The target is bacterial arsenate reductase (glutaredoxin).

Target sequence: MPTIEIIHNPRCSKSRAALELLNKKGLSPEVTEYMKNPLSAAQLEQISHKLGLKPSQFVRQGEYSKLGIEIAGSEEGILKQMVEYPILIERPIVIKGDKARLGRPTESILEII

Starting antibody Fv, numbered sequentially along each chain: VH: EVQLQQSGPGLVKPSQTLSLTCAISGDSISSKRSAWNWIRQSPSRGLEWLGRTDYFELWLNDYAVSVKSRITINPDTSKNQFSLQLNSVTPEDTAVYYCAREFSEDEDDGDFLGLDVWGQGTMVTVSS VL: QAVVTQPASVSGSPGQSITISCTGTSSDVRYLDFVSWYQQHPGKAPKLIIYEVTERASGISYRFSGSKSGNTASLTISGLQAEDEANYYCSSQLSDISFGGGTKVTVL

Predicted structure:
Amino acid sequence: MPTIEIIHNPRCSKSRAALELLNKKGLSPEVTEYMKNPLSAAQLEQISHKLGLKPSQFVRQGEYSKLGIEIAGSEEGILKQMVEYPILIERPIVIKGDKARLGRPTESILEII
Amino acid sequence: EVQLQQSGPGLVKPSQTLSLTCAISGDSISSKRSAWNWIRQSPSRGLEWLGRTDYFELWLNDYAVSVKSRITINPDTSKNQFSLQLNSVTPEDTAVYYCAREFSEDEDDGDFLGLDVWGQGTMVTVSS
Amino acid sequence: QAVVTQPASVSGSPGQSITISCTGTSSDVRYLDFVSWYQQHPGKAPKLIIYEVTERASGISYRFSGSKSGNTASLTISGLQAEDEANYYCSSQLSDISFGGGTKVTVL
């Protein structure tokens, strides 16, 4: 029985909206606050696969200027930057089994639950 | 200019419900760039965040663990205001209570950055 | 438990620079990635000075600056003035909002 997991940032309204939607459906998601407990490269690779998205397609490009760094020129480089700077990871991400969805818009998570 | 005006009684008896209201002018309670917070301050505990409500596709609530079993924050869109209800108060709930706006610079990105507009404060004493 | 701690007081003379520290209680320095600073004069509500460690809030003097290094965020007030005498609070917003205990700034 696959556990539902949410990759969550409580500072983000869309992340909180997704968690609330899962709770209102009576689901008990495992909550991973990735800013506090960072994801490994292996975890991010699995998430990329489950999303069907390359790192460049779920990186928060707008955060690079605040960090004073440039986006890497390769997908592997972007993934490494996400490991070092978790703020770069788009959120929320809802995971069920071998599938995942970005909660953007929030209702997109309904496609896999 | 965004302004927050608080109202509510300053004296509450133990075991009763503390109830305060915060009226918003210059912003909409359903703004995607704003979250609406209650904070309290006492000499013994300092500043203490109690919780927030905000609208993003649906109404959301977050409450501090210390008060989660006793607190309710309710938006009222028709009056453009939000309320605090704190049940079963004790003298340890005596404090100045503030409402405050938490702002975001991006409707789609949703991160809240700080408490940039505060109400005037309401001194609430819990005493028999 | 407190997420951040602050010294109880700091003093300086007019025209000097002072620095107020905000130290994480956990070894996880990421609690300091989202530090805000608030100024509070007696009888008044707190006022946002700095958010996201270094960003000045609207209308805040360039005499106020924020920084962090390791497990400590800092608020620096340059050109200290009498009206800077107040309590200053840092907050961490990595998860819930958590305030430090406050620092009383005295202008000598």
């Amino acid at each position: 029985m696959p556990t539902i997991e949410i990759i969550h940032n409580p500072r983000c309204s869309k992340s909180r909206a997704a968690l609330e939607l899962l709770n209102k459906k009576g689901l008990s998601p495992e909550v991973t606050e990735y800013m506090k407990n960072p994801l490994s490269a292996a975890q991010l690779e699995q998430i990329s696969h489950k999303l069907g998205l390359k790192p460049s397609q779920f990186v928060r490009q707008g955060e690079y200027s605040k960090l004073g760094i440039e986006i890497a020129g390769s997908e592997e480089g972007i993934l490494k930057q996400m490991v070092e700077y978790p703020i770069l990871i788009e959120r929320p991400i809802v995971i069920k089994g071998d599938k995942a969805r970005l909660g953007r818009p929030t209702e997109s998570i309904l496609e896999i639950i | 200019e965004v302004q927050l005006q608080q109202s509510g009684p300053g004296l509450v008896k133990p075991s009763q419900t503390l109830s305060l209201t915060c009226a918003i002018s210059g912003d909409s309670i359903s703004s995607k760039r704003s979250a609406w917070n209650w904070i309290r301050q006492s000499p013994s505990r300092g500043l203490e965040w109690l919780g927030r409500t905000d609208y993003f596709e649906l109404w959301l609530n977050d409450y501090a663990v210390s008060v989660k079993s006793r607190i309710t924050i309710n938006p009222d869109t028709s009056k453009n205001q939000f309320s605090l209800q704190l049940n079963s108060v004790t003298p340890e709930d005596t404090a100045v209570y503030y409402c405050a706006r938490e702002f975001s610079e991006d409707e789609d990105d949703g991160d809240f950055l700080g408490l940039d507009v505060w109400g005037q404060g309401t001194m609430v004493t819990v005493s028999s | 438990q407190a997420v951040v701690t602050q010294p109880a007081s700091v003093s300086g003379s007019p025209g000097q620079s002072i620095t107020i520290s905000c130290t994480g209680t956990s070894s996880d320095v990421r609690y300091l990635d989202f530090v805000s600073w608030y100024q509070q004069h007696p009888g008044k509500a707190p006022k946002l000075i700095i958010y996201e460690v270094t960003e000045r809030a609207s209308g805040i003097s360039y005499r106020f600056s924020g920084s962090k290094s390791g497990n400590t965020a800092s608020l620096t007030i340059s050109g200290l003035q009498a009206e800077d005498e107040a309590n200053y609070y840092c907050s961490s917003q990595l998860s819930d909002i958590s305030f430090g205990g406050g620092t009383k700034v005295t202008v000598l």

All structures and binding outcomes here come from a structure prediction model, and none has been measured.

## Round 1: heavy 56

What does heavy F56E do in CDR-H2?

Predicted affinity increases, and this design becomes the running best. Phe56 rests against target Ser13 and Lys14. Glu56 keeps that packing, reaches target Ala17, and adds a hydrogen bond to Ser13 and a salt bridge with Lys14. A polar side chain seems to suit this polar patch, although contacts also change elsewhere.

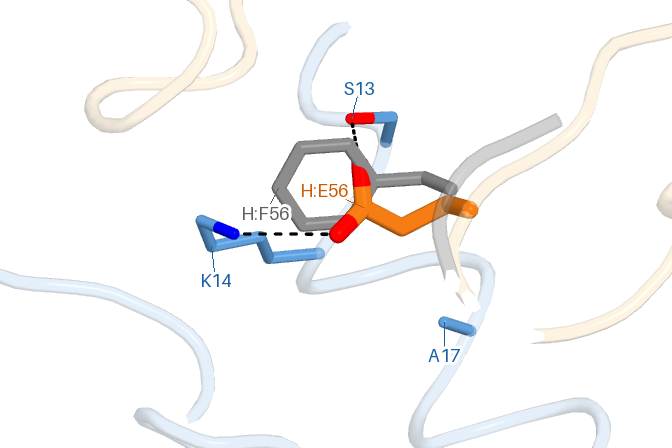
Heavy F56E, with the old side chain in gray, the new one in orange, and target Ser13, Lys14 and Ala17 in blue. Each close-up shows one of several predicted models, with close polar atoms joined by dashes; some don't hold up in repeat predictions, and the text doesn't count them.

## Round 2: heavy 109 and light 34

How does the design fare with heavy D109L + light F34W?

Predicted affinity decreases sharply, so neither replacement is kept. In CDR-H3, heavy Asp109 forms salt bridges with target Arg60 and Arg91, while light Phe34 in CDR-L1 lies against target Arg11, Met35 and Ile87. The variant cannot be placed reliably on the target. Lost charge, the larger ring or both could be responsible.

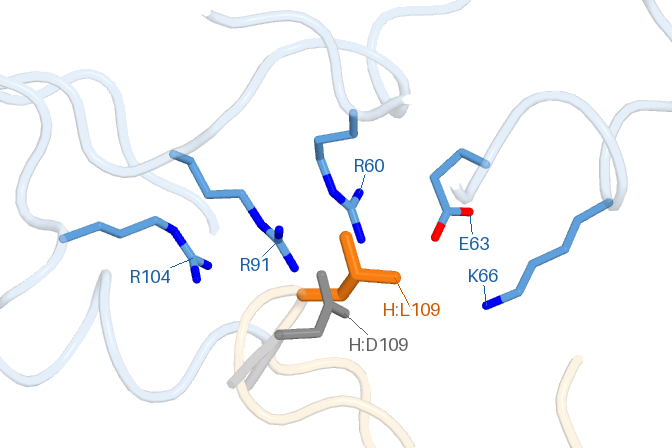
Heavy D109L with target Arg60, Glu63, Lys66, Arg91 and Arg104.

## Round 3: heavy 110

What follows from heavy G110Y in CDR-H3?

A large decrease in predicted affinity leaves the running best unchanged. Gly110 forms a backbone-to-backbone hydrogen bond with target Ser13, a close approach that may leave little room for a side chain. The tyrosine variant gives no dependable structure in which to check this.

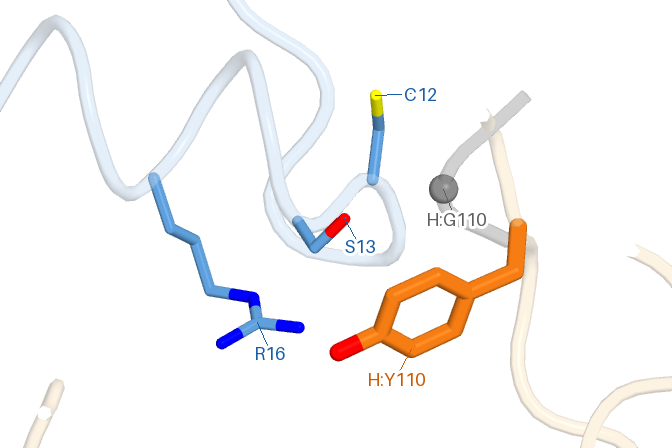
Heavy G110Y beside target Cys12, Ser13 and Arg16.

## Round 4: heavy 54

How does CDR-H2 respond to heavy D54P?

Predicted affinity decreases greatly, and Asp54 stays. Proline cannot reproduce its salt bridge with target Arg16, and also constrains the loop's backbone. Either effect could matter, but the modelled complex is too uncertain to tell.

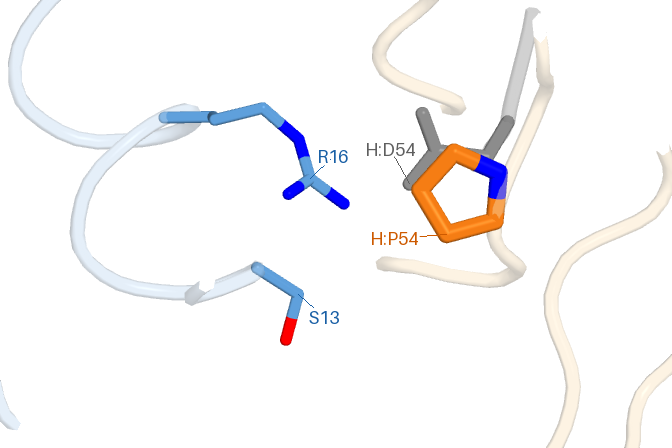
Heavy D54P near target Ser13 and Arg16.

## Round 5: heavy 57

What is the effect of heavy E57L, also in CDR-H2?

Predicted affinity is essentially unchanged, and the running best stands. Glu57 hydrogen-bonds to target Thr106 but sits near the similarly charged target Glu107. Leucine simply rests against Thr106, so losing the bond may be offset by new packing and less repulsion.

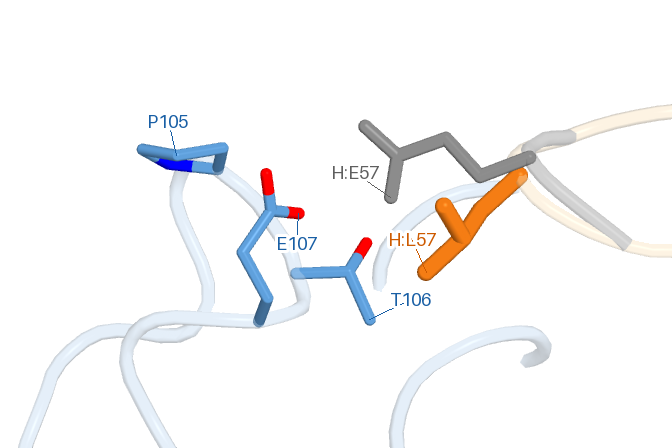
Heavy E57L with target Pro105, Thr106 and Glu107.

## Round 6: heavy 56 and 108

What happens with heavy E56F + D108E?

The pair decreases predicted affinity steeply and is dropped. Phenylalanine cannot make Glu56's polar bonds to target Ser13 and Lys14. The other replacement lengthens CDR-H3's Asp108, which has a backbone-mediated hydrogen bond with target Arg104. No trustworthy binding arrangement emerges, and this round cannot separate the two effects.

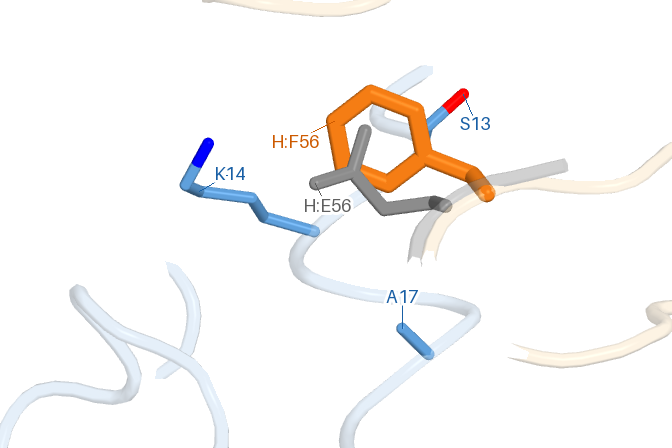
Heavy E56F beside target Ser13, Lys14 and Ala17.

## Round 7: heavy 58

What comes of heavy L58F in CDR-H2?

Predicted affinity increases, and Phe58 joins the running best. Leucine lies against target Ala17, Glu20 and Lys24, whereas phenylalanine touches Ala17 and Glu20. The flat ring may fit this helical surface better, though the contacts alone do not explain the gain.

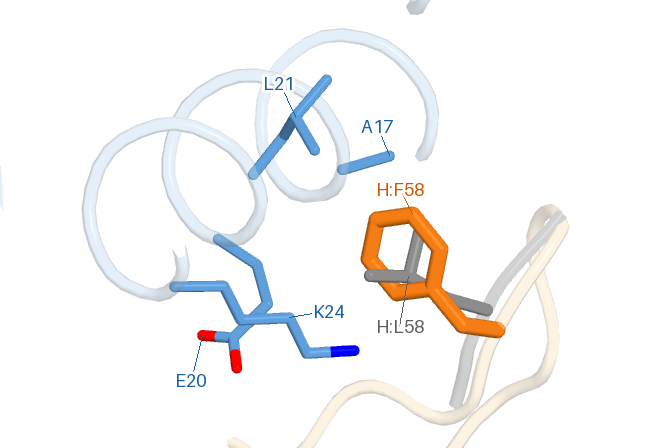
Heavy L58F with target Ala17, Glu20, Leu21 and Lys24.

## Round 8: heavy 56

What does heavy E56F do on its own?

It brings a large decrease in predicted affinity, so Glu56 remains. The ring still covers target Ser13, Lys14 and Ala17, but the hydrogen bond and salt bridge disappear. Heavy Gly110 also loses its backbone bond to Ser13, suggesting that the ring disturbs CDR-H3. This replacement could therefore account for Round 6, leaving the effect of D108E unknown.

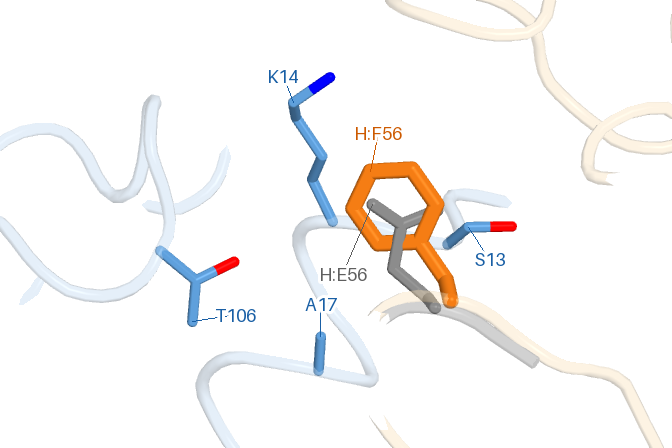
Heavy E56F with target Ser13, Lys14, Ala17 and Thr106.

## Round 9: heavy 56

How does heavy E56Y compare with the running best?

Predicted affinity decreases, and tyrosine is not adopted. Despite its hydroxyl, it sits against target Ser13, Lys14 and Ala17 without replacing glutamate's polar bonds. The backbone bond between heavy Gly110 and Ser13 is again lost. New contacts, including a salt bridge from heavy Glu105 to target Lys66, apparently do not compensate.

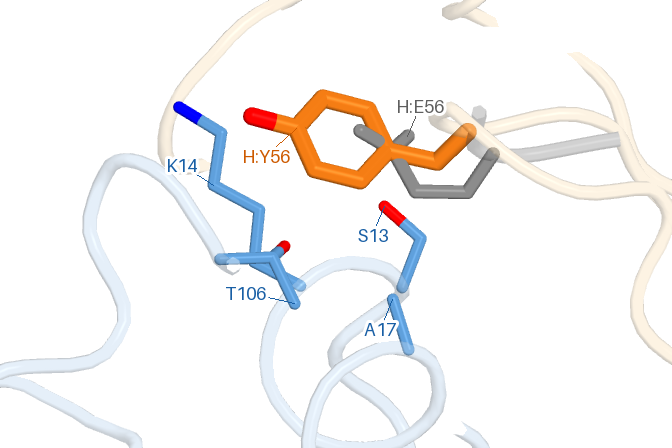
Heavy E56Y near target Ser13, Lys14, Ala17 and Thr106.

## Round 10: heavy 106 and 113

What results from heavy D106M + L113D in CDR-H3?

Predicted affinity increases greatly, and both replacements are carried forward. Leu113 only grazes target Arg11, whereas Asp113 forms a salt bridge with it. Position 106 has no consistent target contact before or after.

The antibody also shifts: heavy Glu57 and Asp108 gain salt bridges with target Lys14, while heavy Asp54 loses its bridge to target Arg16. Pairing with Arg11 is a plausible contributor, but neither replacement is tested alone, so the credit belongs to the pair.

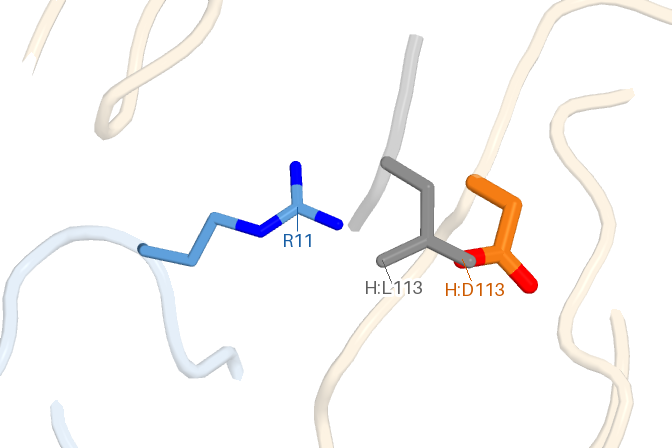
Heavy L113D beside target Arg11.

## Round 11: heavy 52 and 111

Where does heavy R52L + D111N lead?

Predicted affinity decreases sharply, and the running best holds. In CDR-H2, Leu52 removes a positive charge close to target Arg16 but makes only glancing contact. In CDR-H3, Asn111 hydrogen-bonds to target Glu63, giving up Asp111's salt bridges with target Arg60 and Arg91.

Heavy Glu57 and Asp108 also lose their bridges to target Lys14, though other bridges appear. The losses may outweigh the relief from like charges, with each replacement's share unresolved.

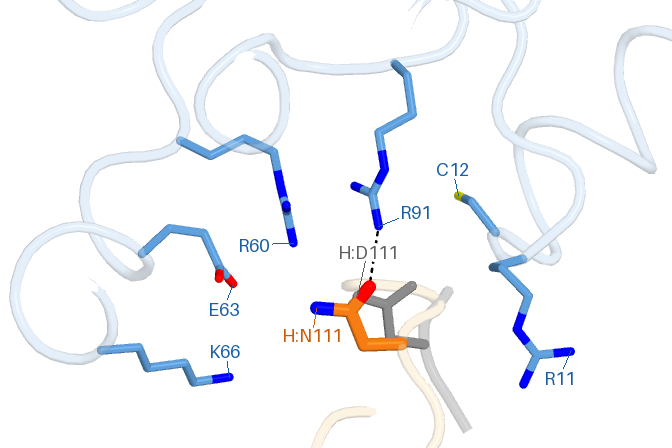
Heavy D111N among target residues including Arg60, Glu63 and Arg91.

## Round 12: heavy 56

What is the outcome of heavy E56T?

Predicted affinity stays about level, and Glu56 is retained. Threonine merely brushes target Ser13, Lys14, Ala17 and Thr106, without glutamate's hydrogen bond or salt bridge. Those bonds thus seem dispensable in this design, perhaps because heavy Glu57 and Asp108 now also pair with Lys14. Avoiding aromatic bulk may matter more here than supplying a charge.

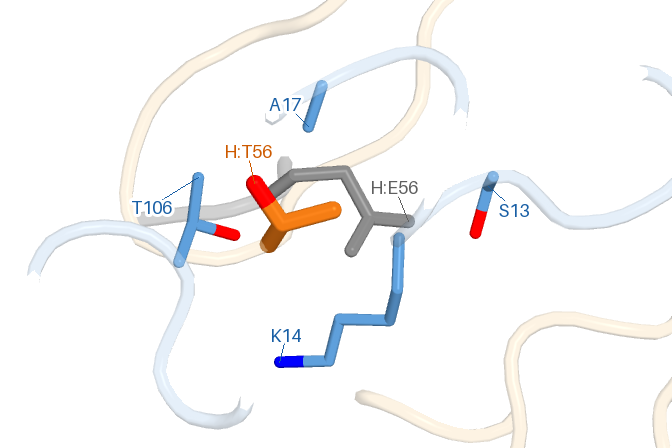
Heavy E56T with target Ser13, Lys14, Ala17 and Thr106.

## Round 13: light 95

How does light S95T in CDR-L3 affect the design?

There is no appreciable change in predicted affinity, so serine stays. Ser95 touches target Pro10, while threonine touches target Arg16 instead. One modest contact appears to substitute for another.

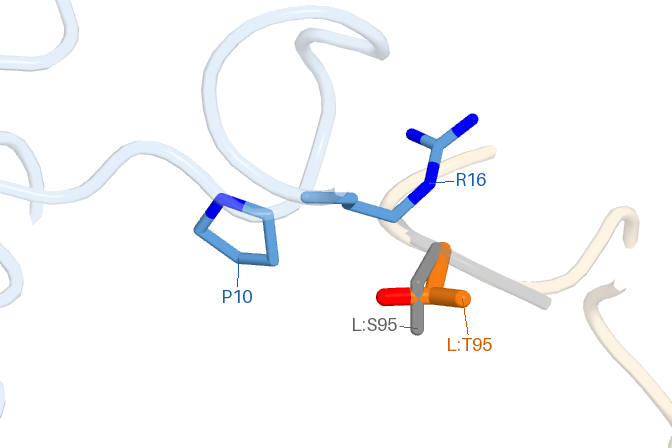
Light S95T near target Pro10 and Arg16.

## Round 14: heavy 110

What happens with heavy G110R?

The decrease in predicted affinity is large, and glycine is kept. Arginine hydrogen-bonds to target Ser13, but the bond between the two backbones is gone, as are the bridges from heavy Glu57 and Asp108 to target Lys14. Together with the tyrosine result, this suggests that the loop needs glycine's small size or backbone freedom.

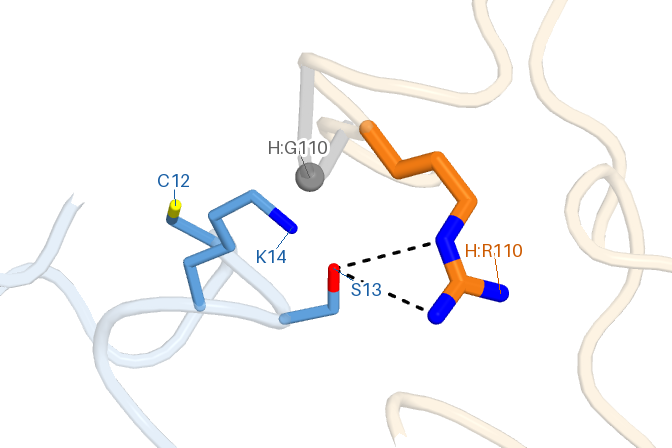
Heavy G110R beside target Cys12, Ser13 and Lys14.

## The overall best

The Round 10 design is the best, carrying heavy F56E + L58F + D106M + L113D with an unchanged light chain. Its predicted affinity is far above that of the starting antibody, and its interface is modelled with confidence.

Final sequence: VH: EVQLQQSGPGLVKPSQTLSLTCAISGDSISSKRSAWNWIRQSPSRGLEWLGRTDYEEFWLNDYAVSVKSRITINPDTSKNQFSLQLNSVTPEDTAVYYCAREFSEMEDDGDFDGLDVWGQGTMVTVSS VL: QAVVTQPASVSGSPGQSITISCTGTSSDVRYLDFVSWYQQHPGKAPKLIIYEVTERASGISYRFSGSKSGNTASLTISGLQAEDEANYYCSSQLSDISFGGGTKVTVL

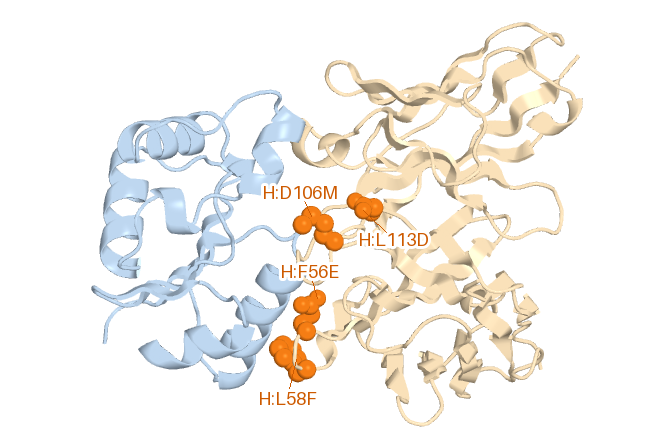
The whole final complex, with the target in pale blue, the binder in pale orange, and side chains that differ from the start as orange spheres.

## What this target wants

The predictions favor acidic side chains facing the target's arginines and lysines. In CDR-H3, heavy Asp108 pairs with target Lys14, Asp109 with Arg60, Asp111 with Arg60 and Arg91, and Asp113 with Arg11, although these positions were only varied alongside others. Heavy Asp62 and light Glu52 extend the pattern to target Arg16 and Lys66, respectively.

They also favor glycine at heavy 110 against target Ser13, glutamate or the smaller threonine at heavy 56, and phenylalanine at heavy 58, which joins heavy Leu60 on the target helix around Ala17 and Glu20. Heavy 57 tolerates leucine, and light 95 tolerates threonine.

The predictions disfavor aromatic rings at heavy 56, large side chains at heavy 110 and proline at heavy 54. Removing the charge at heavy 109 or 111 also looks risky, since both combinations that do so sharply decrease predicted affinity.